The target is a hotdog fold thioesterase from Rhodospirillales, and the sequence used may represent one domain of the protein.

Target sequence: MSETTSATNEAQRVAAWMVERDRLVQSLGITLDNIGDGFATARMRVNETMLNSFAMGHGGALFAVADAAFSYACNAGNRKSVAVHCTIDYLAATEEGDRLTAIAQLTARTGRNAIFDVPVTNEQGVTVVLFRGVARQIGGSVLPECGEK

The binder was a minibinder of 72 residues in three helices.

Starting binder sequence: SEERRRRLEEQLRRAIDEKLEVSSNPRNLELYRKAKKGELTKAEKREFKRFQRRGQELLDRIDELMQEINAA

The site on the target centred on β-strands bearing Phe39, Arg43, Ile103, Gln105, Thr121 and Leu130. It extended to the loops at Asn34 to Asp37, Leu91 to Glu95 and Gln124 to Thr127, and to the helical residue Thr8. All structures and binding effects described here were predicted by computation, and none was measured in the laboratory. Each variant was built from and compared with the reference, the best design up to that point, which was initially the starting binder.

## Variant 1: Met66→Asn

Met66, in binder helix 3, rested against target Asn34 and Phe39. The predicted effect of Met66→Asn on binding was a large loss, and the substitution was discarded. The variant could not be placed reliably on the target. Asparagine is shorter and more polar than methionine, so it probably could not provide the same nonpolar cover for the phenylalanine ring.

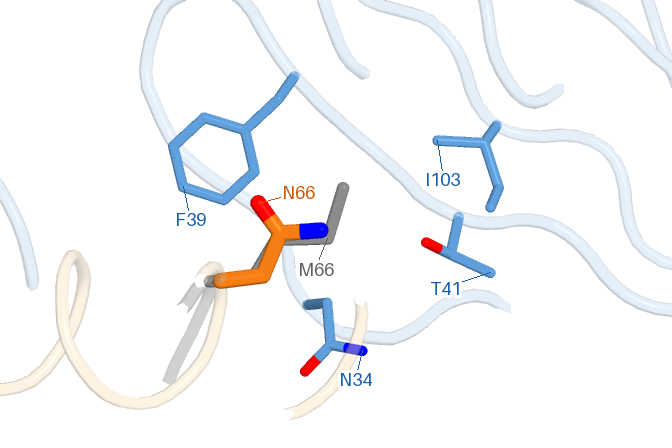
Met66→Asn near target Asn34, Phe39, Thr41 and Ile103, with the old side chain in gray, the new one in orange and target residues in blue. Only one of the repeated predictions is pictured each time, with dashes for its possible hydrogen bonds; only those that persist from model to model count as bonds in the text.

## Variant 2: Ser1→Glu/Gln52→Thr

Ser1, at the binder's N terminus, had no persistent contact with the target, while Gln52 in helix 3 only grazed target Gln124. Following Ser1→Glu/Gln52→Thr, the modelled complex was less stable, and the reference was kept. Glu1 also stayed clear of the target, and Thr52 still grazed Gln124. These contacts did not explain the loss, which could not be assigned to either substitution.

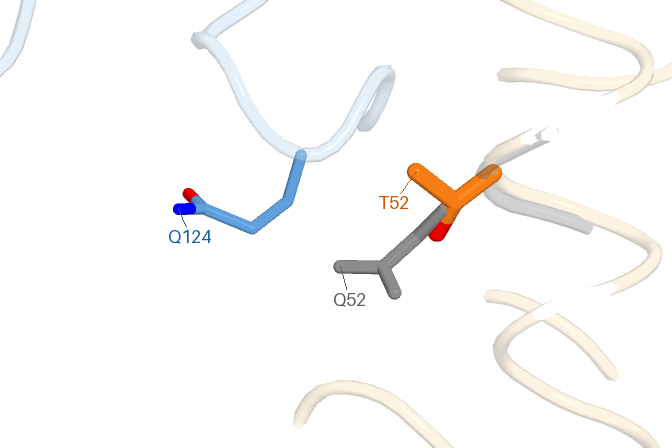
Gln52→Thr beside target Gln124.

## Variant 3: Arg5→Met

Arg5, in binder helix 1, lay just within reach of target Asp37. Arg5→Met was predicted to destabilize the complex and was not retained. Met5 made no lasting contact with the target. The positive charge of arginine may have been useful near the acidic aspartate even without a close pairing.

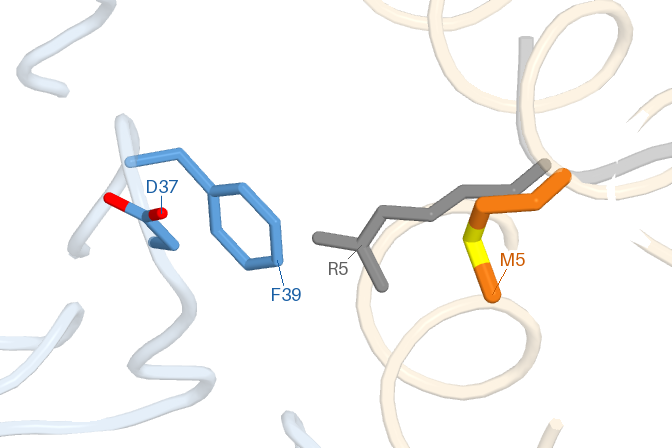
Arg5→Met near target Asp37 and Phe39.

## Variant 4: Ile16→Lys

Ile16, in binder helix 1, sat against Ile103 and Gln105 on the target's sheet. In the prediction, Ile16→Lys was a severe setback, and it was dropped. No dependable binding geometry emerged. Lysine probably disrupted the close hydrophobic fit with target Ile103 and brought a charge to a position where it would be costly to bury.

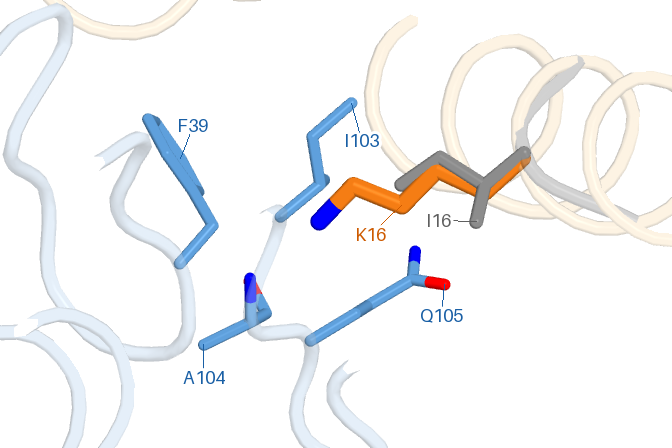
Ile16→Lys, laid onto the earlier design's pose, with target Phe39, Ile103, Ala104 and Gln105.

## Variant 5: Asp63→Ile/Asn70→Arg

In binder helix 3, Asp63 formed a salt bridge with target Arg43. Asn70 lay against target Thr8 and Phe39, and it made hydrogen bonds through its backbone to Thr8 and through its side chain to the backbone of target Ile35. With Asp63→Ile/Asn70→Arg in place, predicted binding was far weaker than for the reference, and the pair was rejected. The position of the bound variant was too uncertain for contacts to be assigned. Isoleucine cannot form a salt bridge, and arginine may have been too long for the niche that held asparagine, but the two effects were not separated.

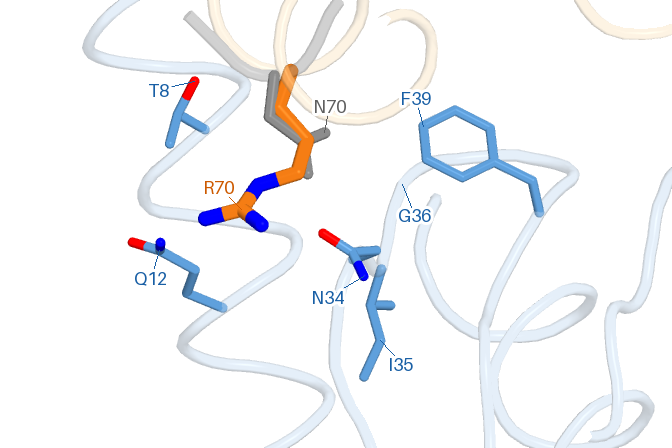
Asn70→Arg among target Thr8, Gln12, Asn34, Ile35, Gly36 and Phe39.

## Variant 6: Ala72→Ser

Ala72, the binder's last residue, made marginal contact with target Thr4. Ala72→Ser was expected to make little difference to binding, and the reference stood. Ser72 had no consistent partner on the target, which suggested that this terminal position contributed little with either small side chain.

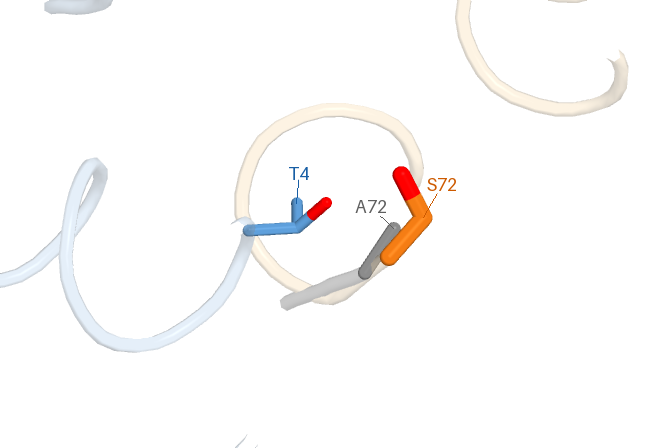
Ala72→Ser near target Thr4.

## Variant 7: Lys19→Tyr

Lys19, in binder helix 1, was hydrogen bonded to target Thr121. The predicted effect of Lys19→Tyr on binding was a gain, and this variant became the reference. Tyr19 kept a hydrogen bond to Thr121 and also packed against it, although binder Ser23 lost its packing with target Thr127. Tyrosine probably suited the threonine because it offers both a hydroxyl for hydrogen bonding and a broad ring for nonpolar contact.

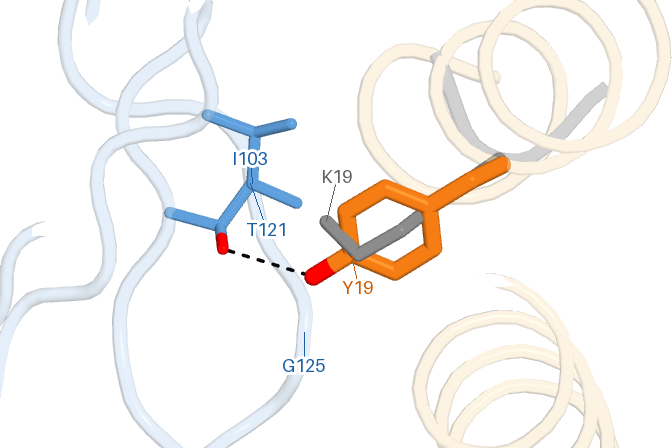
Lys19→Tyr with target Ile103, Thr121 and Gly125.

## Variant 8: Glu9→Arg/Leu29→Tyr

Glu9 in binder helix 1 brushed target Gln105, and Leu29 in helix 2 had only slight contact with target Val126. Following Glu9→Arg/Leu29→Tyr, the modelled complex was more stable, and both substitutions joined Tyr19 in the new reference.

Arg9 formed a hydrogen bond to the backbone of target Asp37. Tyr29 lay against target Val126 and hydrogen bonded to the backbone of target Thr127. Further hydrogen bonds appeared from the backbone of binder Arg13 to target Gln105, and from binder Asn28 to the backbone of target Gly125. Both new side chains apparently had the reach to engage exposed loop backbone, and the charge reversal may have helped near Asp37. Neither could be credited alone.

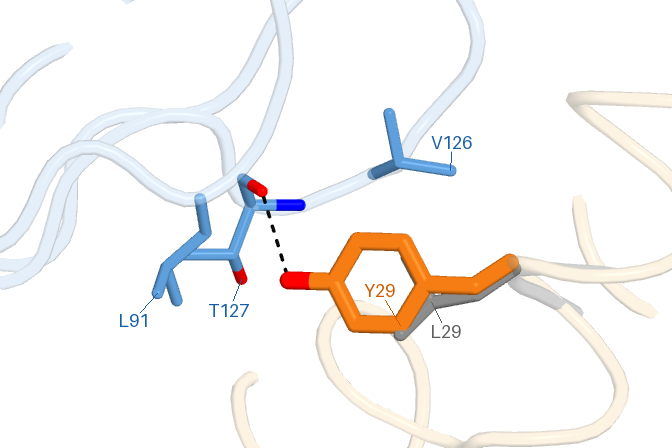
Leu29→Tyr with target Leu91, Val126 and Thr127.

## Variant 9: Leu20→Val

Leu20, in binder helix 1, was in contact with target Leu130. Leu20→Val left the predicted stability about the same and was not adopted. Val20 met target Pro119 instead. Binder Ser24 and the backbone of Ser23 lost hydrogen bonds to target Thr127, and the salt bridge from binder Asp63 to target Arg43 disappeared. The position seemed to tolerate either aliphatic residue, perhaps because each found a nonpolar partner.

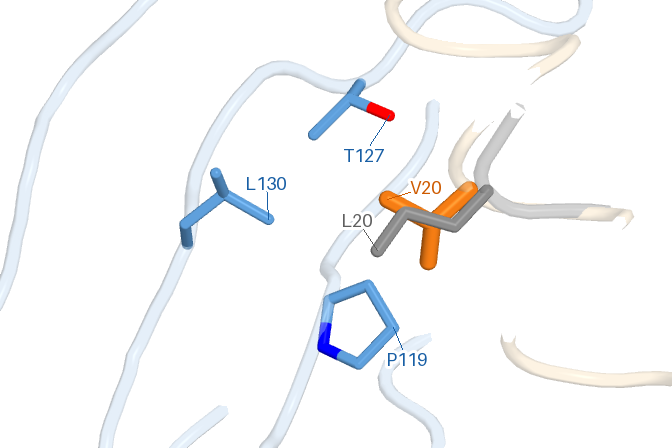
Leu20→Val with target Pro119, Thr127 and Leu130.

## Variant 10: Arg13→Met/Tyr29→Trp

Binder Arg13 lay along target Gln105 and bonded to it through its own backbone, while Tyr29 engaged target Val126 and the backbone of Thr127. In the prediction, Arg13→Met/Tyr29→Trp was a setback, so the reference was unchanged.

Met13 retained the backbone hydrogen bond but not the packing. Trp29 covered target Leu91 and Val126 but made no hydrogen bond to Thr127. The bond from binder Asn28 to target Gly125 and the Asp63 salt bridge were also lost. Added nonpolar contact apparently did not make up for these losses, although the share of each substitution was unknown.

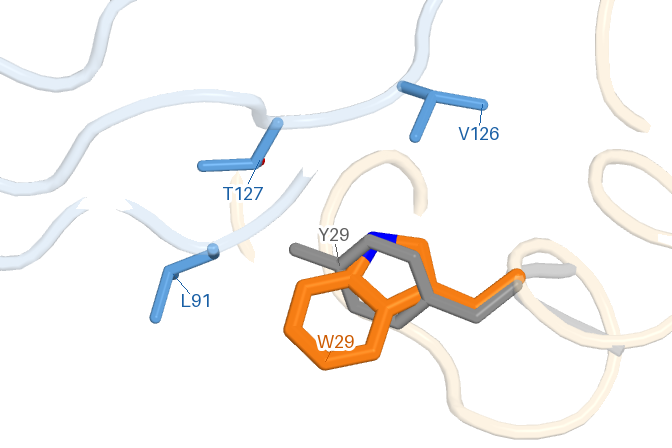
Tyr29→Trp with target Leu91, Val126 and Thr127.

## Variant 11: Ser24→Thr

Ser24, in binder helix 1, was hydrogen bonded to target Thr127. With Ser24→Thr in place, predicted binding was similar to that of the reference, which was kept. Thr24 packed against Thr127 instead of bonding to it, and binder Leu20 gained contact with target Pro119. Binder Tyr19 and Ile62 lost contact with target Ile103, and the backbone of Ser23 lost a hydrogen bond to Thr127. The extra methyl group may have shifted the fit without a net benefit.

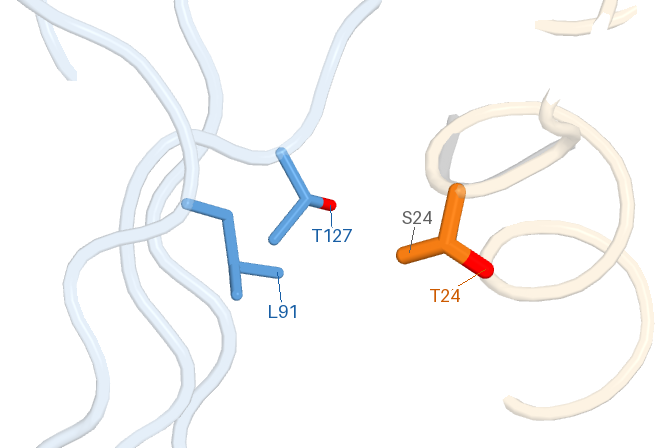
Ser24→Thr with target Leu91 and Thr127.

## Variant 12: Arg9→Tyr

Binder Arg9 donated a hydrogen bond to the backbone of target Asp37. Arg9→Tyr was expected to leave binding essentially unchanged and was not carried forward. Tyr9 preserved that bond and added contact with target Phe39, while the Arg13 backbone bond to target Gln105 and the Asp63 salt bridge were lost. A long hydrogen bond donor thus seemed adequate here even without a positive charge.

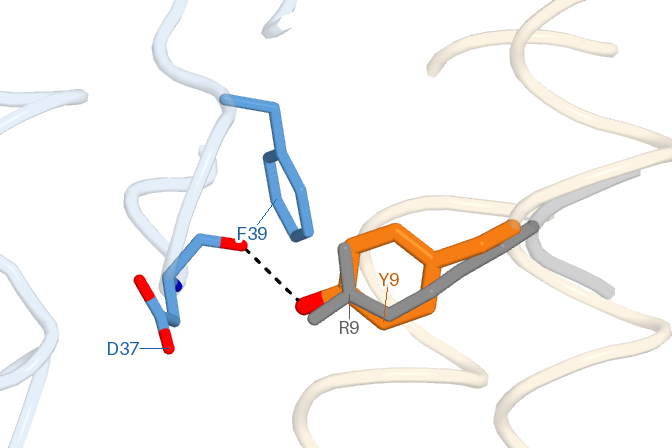
Arg9→Tyr with target Asp37 and Phe39.

## Variant 13: Phe48→Trp

Phe48, in binder helix 3, skimmed target Gln124. The predicted effect of Phe48→Trp on binding was negligible, and phenylalanine was retained. The larger ring reached both Gln124 and Val126 of the target, and the Asp63 salt bridge was again absent. Extra cover may have added little on a loop that binder Tyr29 and Tyr32 already engaged.

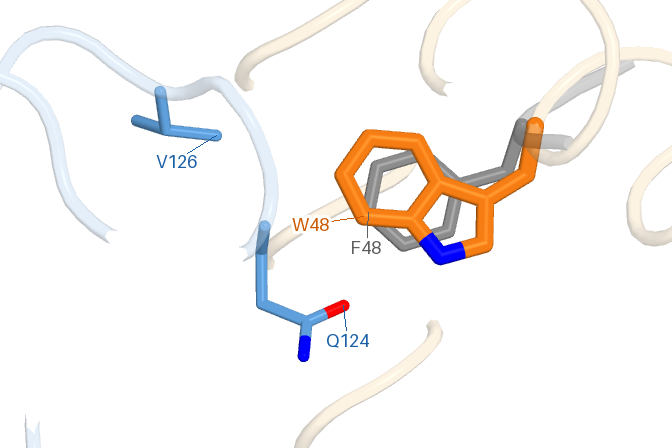
Phe48→Trp with target Gln124 and Val126.

## Variant 14: Arg7→Glu

Arg7, in binder helix 1, had no regular contact with the target. Following Arg7→Glu, the modelled complex was about equally stable, and the reference stood. Glu7 also remained outside the interface, which probably explained why the charge reversal was tolerated. The Asp63 salt bridge vanished even with this remote substitution, suggesting that it was a marginal feature of the models.

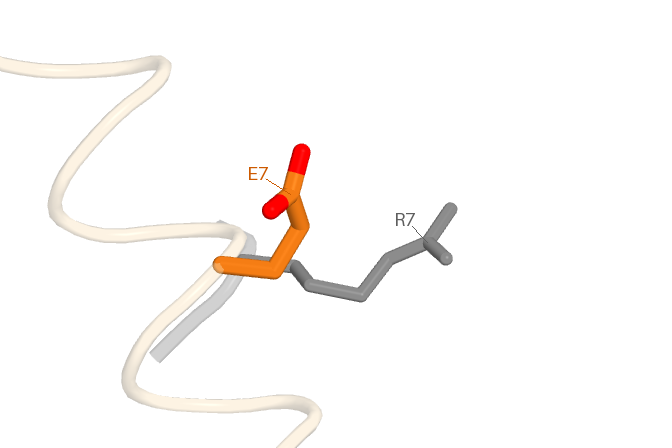
Arg7→Glu, with no target residue close enough to be drawn.

## Variant 15: Arg9→Leu/Arg13→Gly

In binder helix 1, Arg9 bonded to the backbone of target Asp37, and Arg13 both packed and hydrogen bonded with target Gln105. Arg9→Leu/Arg13→Gly was predicted to destabilize the complex and was set aside.

Leu9 contacted target Phe39 but could not supply the hydrogen bond, and Gly13 scarcely reached Gln105. Binder Tyr19 lost contact with target Ile103, and the Asp63 salt bridge was absent. Glycine may also have loosened the helix. Either substitution, or both, could have caused the decline.

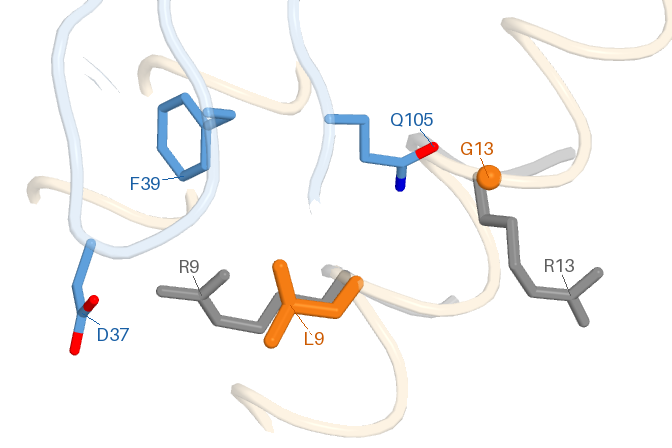
Arg9→Leu/Arg13→Gly with target Asp37, Phe39 and Gln105.

## Variant 16: Ile62→Val

Ile62, in binder helix 3, leaned on target Ile103. In the prediction, Ile62→Val was a neutral change, and it was not adopted. The shorter valine no longer made steady contact with the target. That contact was apparently dispensable, perhaps because binder Ile16 also covered Ile103.

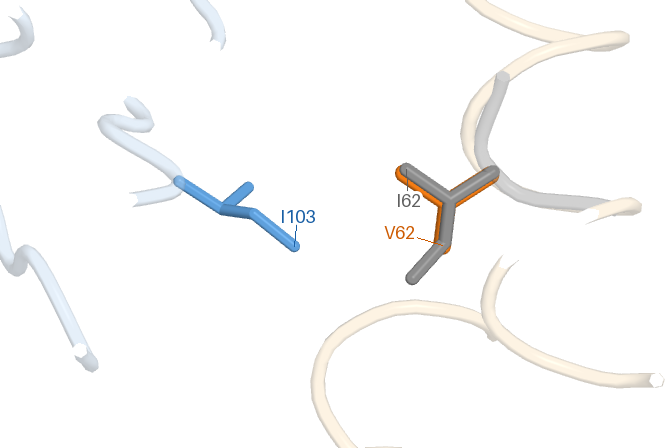
Ile62→Val beside target Ile103.

## Final design

The best design was variant 8, which carried Glu9→Arg/Lys19→Tyr/Leu29→Tyr. It was predicted to bind far better than the starting binder, and its interface was modelled with confidence.

Final binder sequence: SEERRRRLREQLRRAIDEYLEVSSNPRNYELYRKAKKGELTKAEKREFKRFQRRGQELLDRIDELMQEINAA

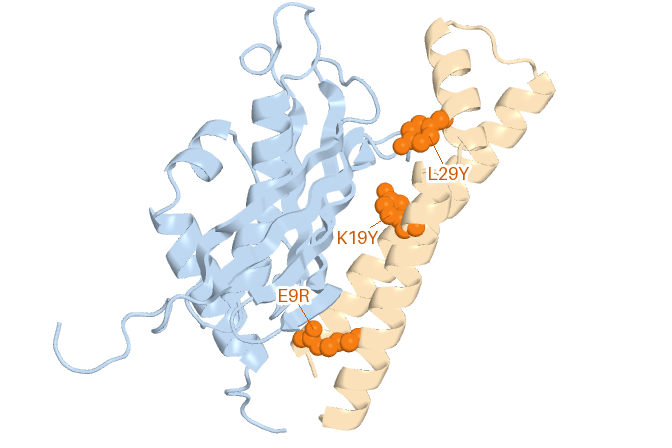
The final complex, with the target in pale blue, the binder in pale orange and side chains that differ from the start as orange spheres.

## What the predictions favored

The predictions favored nonpolar cover over target Phe39 and Ile103. Binder Ile16 and Met66 were the clearest anchors, with Leu12 and Ile69 also contacting Phe39. A charged residue at position 16 or a short polar one at 66 was strongly disfavored.

Around this core, the models favored side chains with enough reach to form hydrogen bonds. Tyrosine at binder position 19 suited target Thr121. Arginine at 9 and tyrosine at 29, introduced together, engaged the backbone of target Asp37 and Thr127, and tyrosine served about as well at 9. Binder Ser23, Ser24, Asn28 and Tyr32 also held the target's Gln124 to Thr127 loop, and Lys36 paired with target Glu95.

The predictions argued for keeping binder Arg5 near target Asp37 and, less directly, Arg13 against target Gln105, since Arg13 was replaced only in paired substitutions. They also disfavored replacing Asp63 and Asn70 together, although the Asp63 salt bridge was often lost at no evident cost. The substitutions tried at binder positions 7, 20, 24, 48, 62 and 72 were tolerated without benefit. Overall, the predictions favored preserving the hydrophobic anchors and avoiding nonpolar replacements that gave up hydrogen bonds to the target's loop backbone.